Mutations in a minibinder against a Marivirga glyoxalase

The target is a glyoxalase from Marivirga: MQTSNQRPEIPSIQNGAESNPIEIFQNQCLRPIIKQLHQQILFHFSICISLKHKGKYFEIPDDQKANYILKVLNTDQNYKLELKGMILGHFTEQEFQLYANNYKKIDKRIFSIVTERILSNQSDLKKIH

The starting binder is: SEEDNKQLAEWMDEAAQDPLAGRQFVEAFIALFRSDEDDMEVYFQGIMAAAKKILEEARARNA

A model of the two together, with the target as the first chain:
């Protein structure tokens, strides 16, 4: 049973985040959780590229680093599952229900938001020893 | 699939040796993960198609 102090009215659409339930979920659930976990996500990825992938990221030319990040994110399925678990661990029961009904699209939204966040914060990736 | 992941990784390693192909890969990934109406399967199929085209063009340039 979801407990809520007040249920807001859904306002008229003024931007691209209109009545689409997945877009609403992204903006009200996924983005806040990923923002809360910002430092953990960057550190978790830093551990992945440092230890699992043996630190090659830190030795390649800067102009190849975005490509390398994208390779890891698209091909390391264990990392993707760990990342998804971190975010899903913050869901309420109601959020899990929406996820269960739409998981292929929501998985893509999670992946997209995190990928953009890592790419935009490359300078914060740390070599872990 | 694991076979597709390996193929993509190999293509991206090859693309890293050609600066234009590397930039084209990054641009293709960004365009595809910003698409709002698809899912992970459609995204991955789009990445594989783009990768194949980018590498065919790179190989023709470097032949």
């Amino acid at each position: 049973m979801q407990t809520s102090n007040q249920r807001p009215e859904i306002p008229s659409i003024q931007n691209g985040a209109e009545s689409n339930p997945i877009e609403i979920f992204q903006n009200q659930c996924l983005r806040p959780i990923i923002k809360q976990l910002h430092q953990q996500i960057l550190f978790h990825f830093s551990i992945c590229i440092s230890l699992k992938h043996k630190g090659k990221y830190f030795e390649i030319p800067d102009d190849q680093k975005a490509n390398y990040i994208l390779k890891v994110l698209n091909t390391d399925q264990n990392y993707k599952l760990e990342l998804k678990g971190m975010i899903l661990g913050h869901f309420t029961e109601q959020e899990f229900q929406l996820y269960a009904n739409n998981y292929k699209k929501i998985d893509k939204r999670i992946f997209s938001i995190v990928t953009e966040r890592i790419l935009s914060n490359q300078s914060d990736l740390k070599k872990i020893h | 699939s694991e076979e597709d992941n390996k193929q993509l990784a190999e293509w991206m390693d090859e693309a890293a040796q050609d600066p234009l192909a590397g930039r084209q890969f990054v641009e293709a990934f960004i365009a595809l993960f910003r698409s709002d109406e698809d899912d992970m399967e459609v995204y991955f199929q789009g990445i594989m198609a783009a990768a194949k085209k980018i590498l065919e063009e790179a190989r023709a340039r470097n032949a």

All structures and binding effects described here are computed, and however reasonable they seem, none has been measured.

The starting binder serves as the template, the best design so far, to which each mutant is compared. The first mutation, F29I, replaces a helix 2 phenylalanine that lies against the target's L70 and N74. Predicted affinity is essentially unchanged, and the template stays. Isoleucine still touches L70, while the binder's I47 picks up N74, which may compensate for the missing ring.

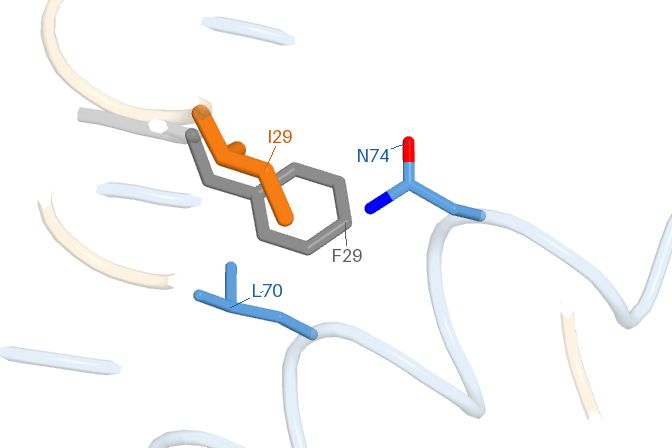
F29I beside target L70 and N74, with the old side chain in gray, the new one in orange and target residues in blue. Dashes in these pictures mark polar contacts in a single prediction; some don't hold up in repeat predictions, and the text doesn't count them.

R34K changes a helix 2 arginine that forms a salt bridge with the target's E116. The mutant ranks level with the template and is set aside. Lysine loses the bridge and only grazes the target's K108, suggesting that this charge pair contributes little.

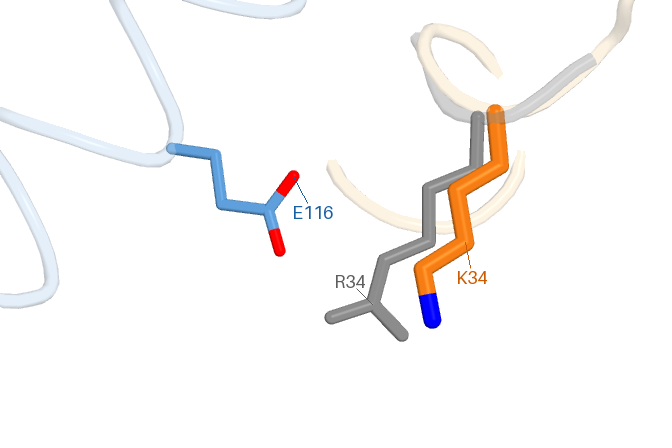
R34K with target E116.

In helix 1, L8S puts serine in place of a leucine resting on the target's T75. The result is a large predicted loss. The mutant cannot be placed reliably on the target, so its contacts are unknown. A small polar side chain probably cannot supply the nonpolar packing that leucine provides.

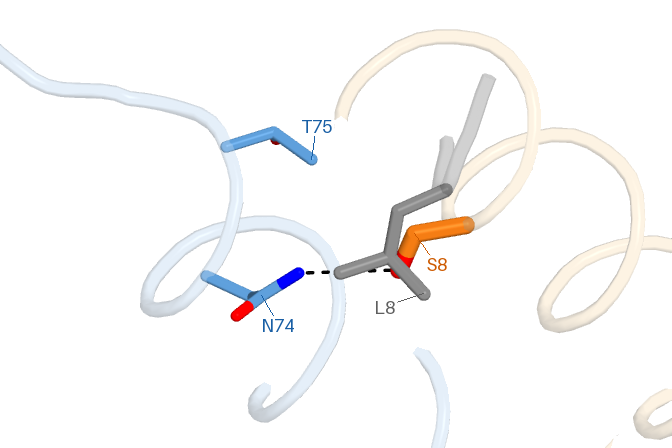
L8S near target N74 and T75.

The next mutant combines N5Y and R34N. In helix 1, N5 touches and hydrogen-bonds to the target's Q77, while R34 pairs with the target's E116. The combination is predicted to be tolerated, with no advantage to carry forward. Tyrosine preserves the bond to Q77 and also reaches target T75, whereas N34 makes no lasting contact. The salt bridge again looks dispensable.

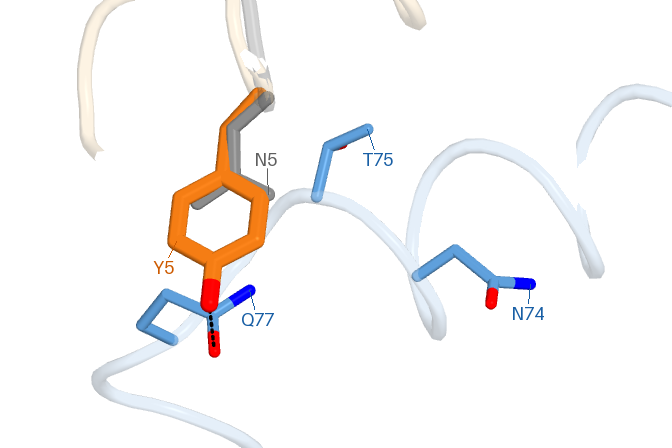
N5Y with target N74, T75 and Q77.

M12D and D39W come together. M12, in helix 1, nestles against the target's N67, L70 and K71, and D39, in the loop before helix 3, touches the target's K104 and K105. Predicted affinity falls sharply, and no dependable pose emerges. Burying a charge at position 12 could be costly, as could fitting a bulky ring into the loop, but the effects cannot be separated.

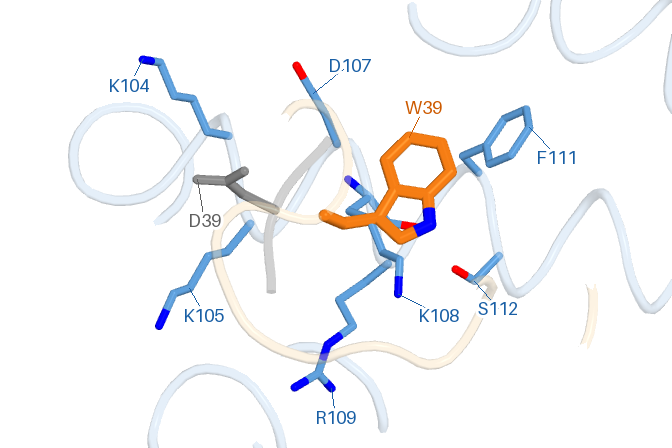
D39W, overlaid on the template's pose, near target residues including K104, K105 and K108.

L8P and A9I alter neighboring helix 1 residues that both contact the target's T75. This mutant ranks far lower, and its position on the target is uncertain. Proline lacks the backbone amide hydrogen that a helix needs, making it a plausible cause, although the larger isoleucine might also crowd the interface.

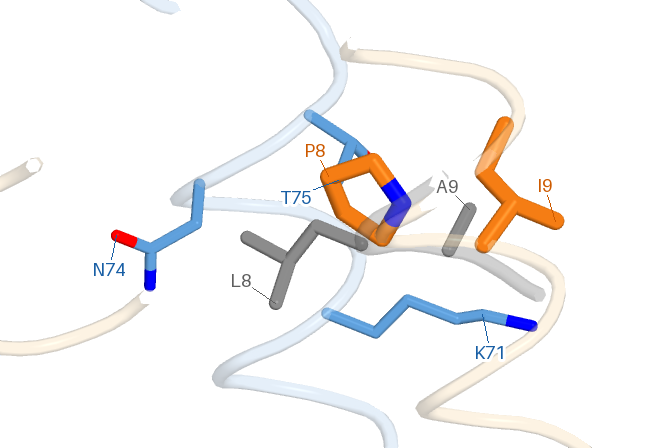
L8P and A9I, overlaid on the template's pose, with target K71, N74 and T75.

G22N adds a side chain to a helix 2 position that only brushes the target's N67. It is predicted to improve binding, and this mutant becomes the template. Asparagine hydrogen-bonds to N67 and to the backbone of target D63, probably anchoring the helix where glycine offered little. Elsewhere, binder A16 meets target Q64, while binder M40 and E41 give up polar contacts with target K104.

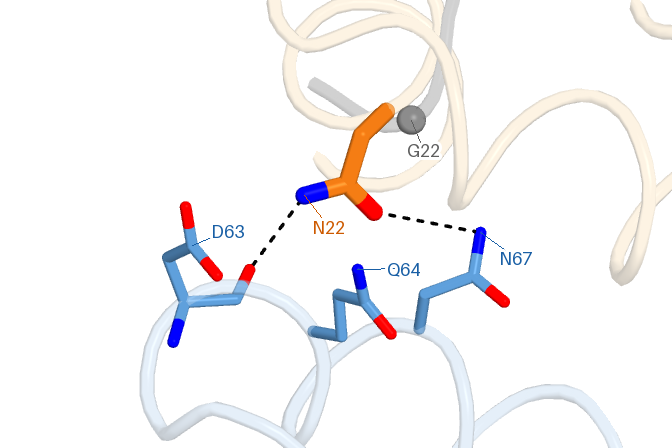
G22N with target D63, Q64 and N67.

On the new template, A9L enlarges a residue that now touches the target's K71, and L32G removes the side chain of a helix 2 residue whose backbone bonds to the target's K108. Predicted affinity falls. L9 reaches both K71 and T75 on the target, and G32 keeps the backbone bond, but binder M12 and A16 lose packing contacts. Leucine may displace helix 1, or glycine may loosen helix 2.

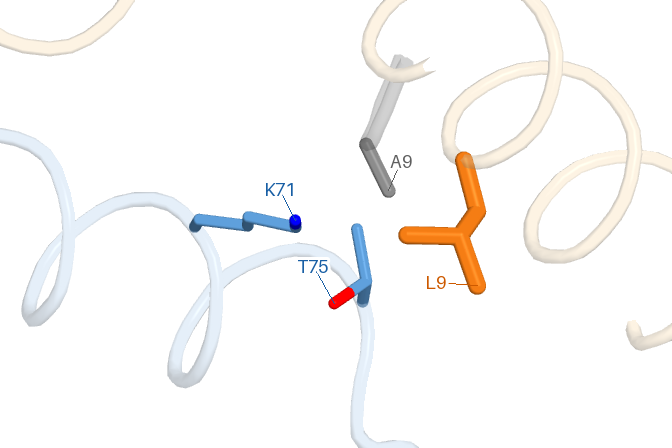
A9L beside target K71 and T75.

N5A and R34I put nonpolar residues where the template bonds to the target's Q77 and E116, respectively. Together they are predicted to impair binding. Alanine still touches target T75 but loses Q77, and isoleucine finds no steady partner. Since earlier mutants shed the E116 bridge at no evident cost, the missing Q77 bond is a reasonable suspect, though isoleucine may carry its own penalty.

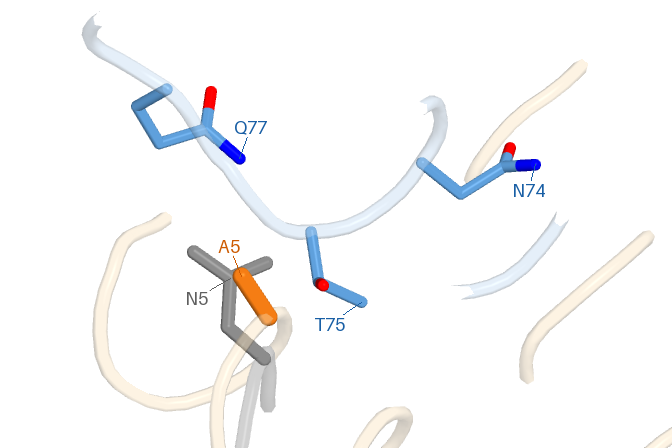
N5A with target N74, T75 and Q77.

M40Y replaces a helix 3 methionine lodged against the target's D107, K108 and F111. The mutant ranks lower. Tyrosine gains a hydrogen bond to target K80 but leaves D107, and the binder's D38 loses its salt bridge to K108. The flexible methionine seems to fit this site better than a rigid ring, even one that adds a bond.

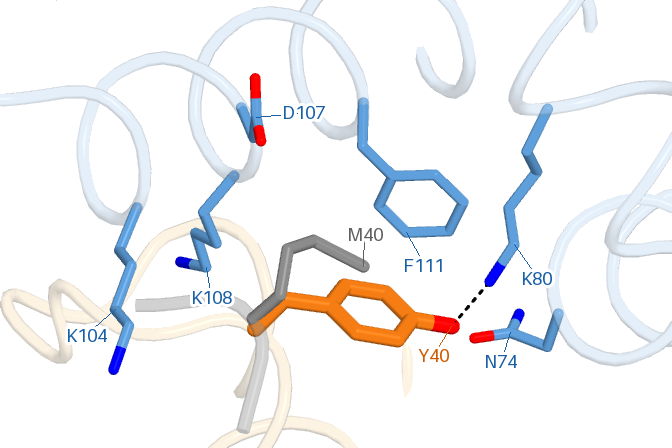
M40Y among target residues including K80, D107, K108 and F111.

F29I is next paired with F33L. F29 contacts the target's L70 and N74, while F33, a turn further along helix 2, spreads across the target's L70, F111, S112, T115, E116 and L119. The pair brings a predicted gain, and both mutations join G22N in the template. L33 covers a more compact patch of F111, S112 and T115, retaining the backbone bonds to target K108 and S112, and binder I30 now reaches L119. Smaller side chains may let the helix settle more comfortably. F29I alone was neutral on the earlier template, so the gain may come from F33L or from the combination.

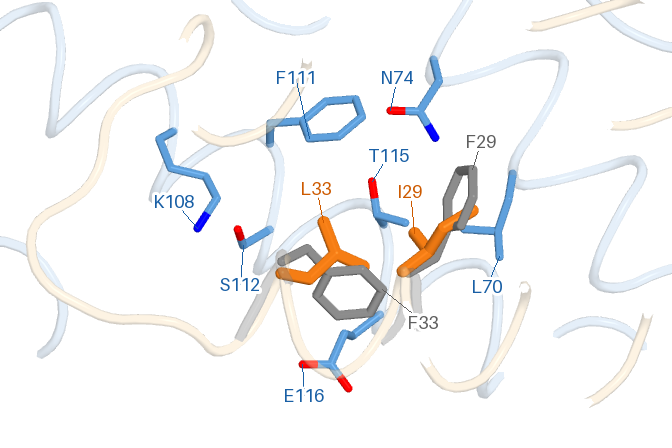
F29I and F33L with target residues including L70, N74, F111, S112 and T115.

D39Q and Y43H change a loop residue touching the target's K104 and a helix 3 tyrosine that hydrogen-bonds to the target's N74 while lying against N74, K108 and F111. The pair is predicted to be severely damaging. Neither new residue holds a steady contact. Histidine is probably too short to reproduce tyrosine's packing and bonding, although the loop mutation may share the blame.

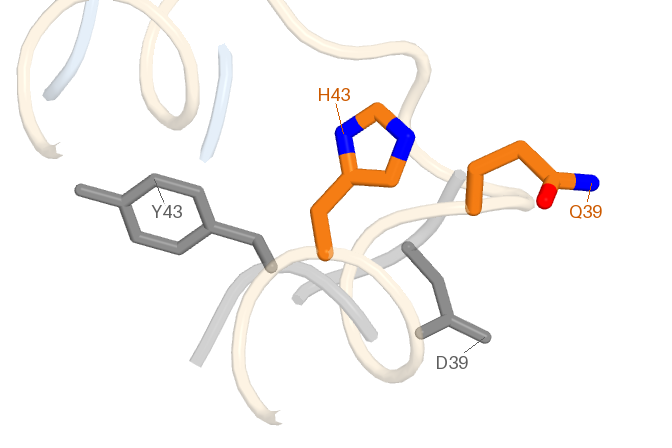
Y43H and D39Q, with the template overlaid on the mutant's pose and no target residue near enough to draw.

L33F restores the ring where leucine meets the target's F111, S112 and T115, and the accompanying I47M changes a helix 3 residue touching the target's N74. This gives a predicted loss. M47 still touches N74, but F33 lacks leucine's contact with F111 and its backbone bond to target K108. That fits a preference for leucine over phenylalanine here, without ruling out a cost from I47M.

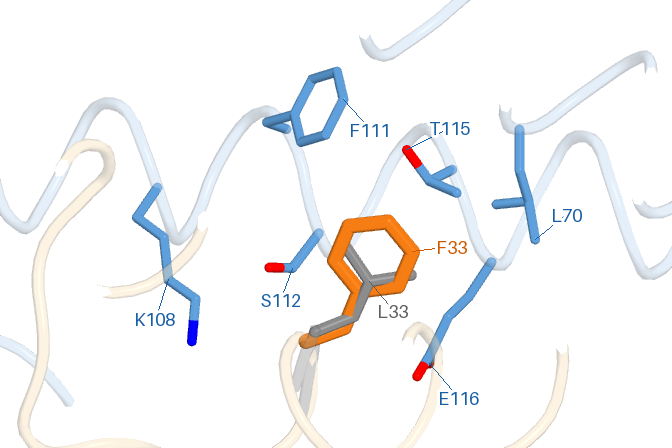
L33F with target residues including K108, F111, S112 and T115.

N5S shortens the residue that touches the target's T75 and Q77 and hydrogen-bonds to the latter. Predicted affinity holds steady, and the template keeps N5. Serine preserves both the T75 contact and the Q77 bond. Taken with the tyrosine and alanine mutants, this suggests that hydrogen bonding matters more than size at position 5.

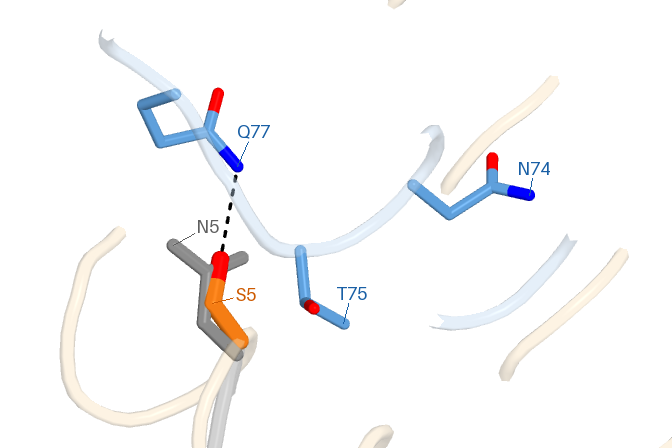
N5S with target N74, T75 and Q77.

L33M puts an unbranched side chain where leucine sits against the target's F111, S112 and T115. It is predicted to be tolerated but no better, so leucine remains. Methionine loses F111 yet keeps the other packing and the backbone bonds to target K108 and S112, which apparently suffices.

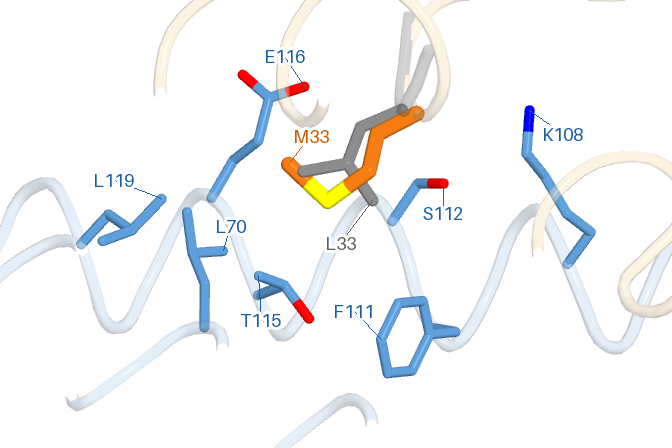
L33M among target residues including K108, F111, S112 and T115.

N22K replaces the asparagine bonded to the target's N67 and D63 backbone. The mutant ranks lower than the template. Lysine keeps the backbone bond, forms a salt bridge with D63 and touches target Q64, but it loses the bond to N67. Binder M12 also loses its packing against N67, and binder I30 leaves target L119. The shorter amide probably suits this geometry in a way that an added charge pair cannot replace.

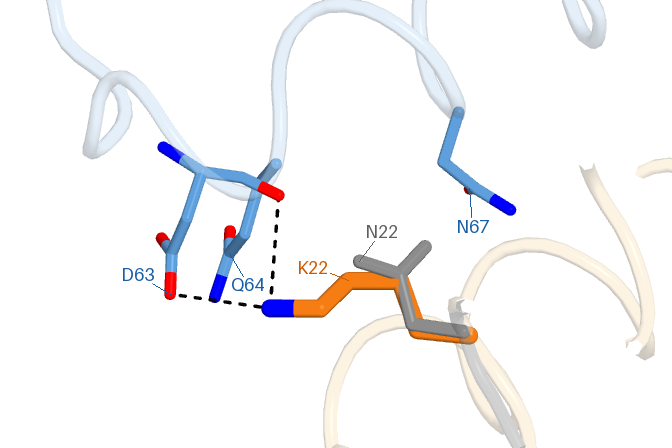
N22K with target D63, Q64 and N67.

I30L moves the branch point of a helix 2 side chain resting on the target's L119. There is no appreciable change in predicted binding, and I30 stays. Leucine only skims L119, so close packing there appears to matter little.

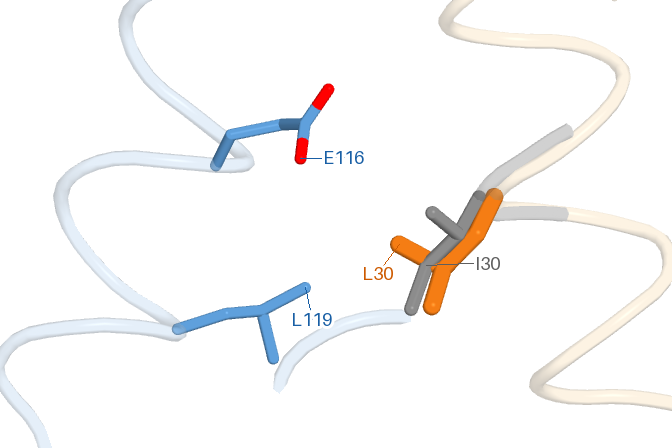
I30L near target E116 and L119.

The best design overall carries G22N, F29I and F33L, and ranks far higher than the start, with a confidently predicted interface. Its sequence is: SEEDNKQLAEWMDEAAQDPLANRQFVEAIIALLRSDEDDMEVYFQGIMAAAKKILEEARARNA

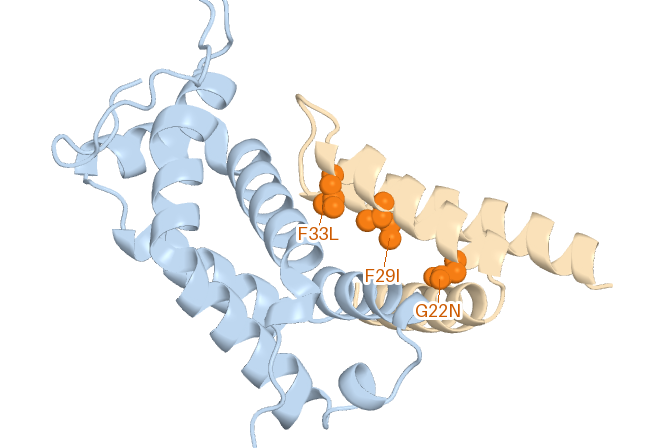
The final complex, with the target in pale blue, the binder in pale orange and the side chains changed by G22N, F29I and F33L as orange spheres.

The predictions favor a binder that brings nonpolar side chains from all three helices to this target. In helix 1, L8 covers target T75, and M12 lies against target N67, L70 and K71. In helix 2, the favored arrangement is I29 beside target L70, with leucine or methionine at position 33 against target S112 and T115. In helix 3, a flexible M40 and an aromatic Y43 meet target K108 and F111, with the tyrosine also bonding to target N74.

Around that packing, the predictions favor well-placed hydrogen bonds: asparagine at binder position 22 for target D63 and N67, and a side chain at position 5 that can bond to target Q77. Binder positions 30 and 34 allow some variation. The predictions disfavor serine at 8, glycine or lysine at 22, and tyrosine at 40. On the less direct evidence of paired mutations, they also argue against introducing proline at 8 or glycine at 32, placing a negative charge at 12, or shortening Y43.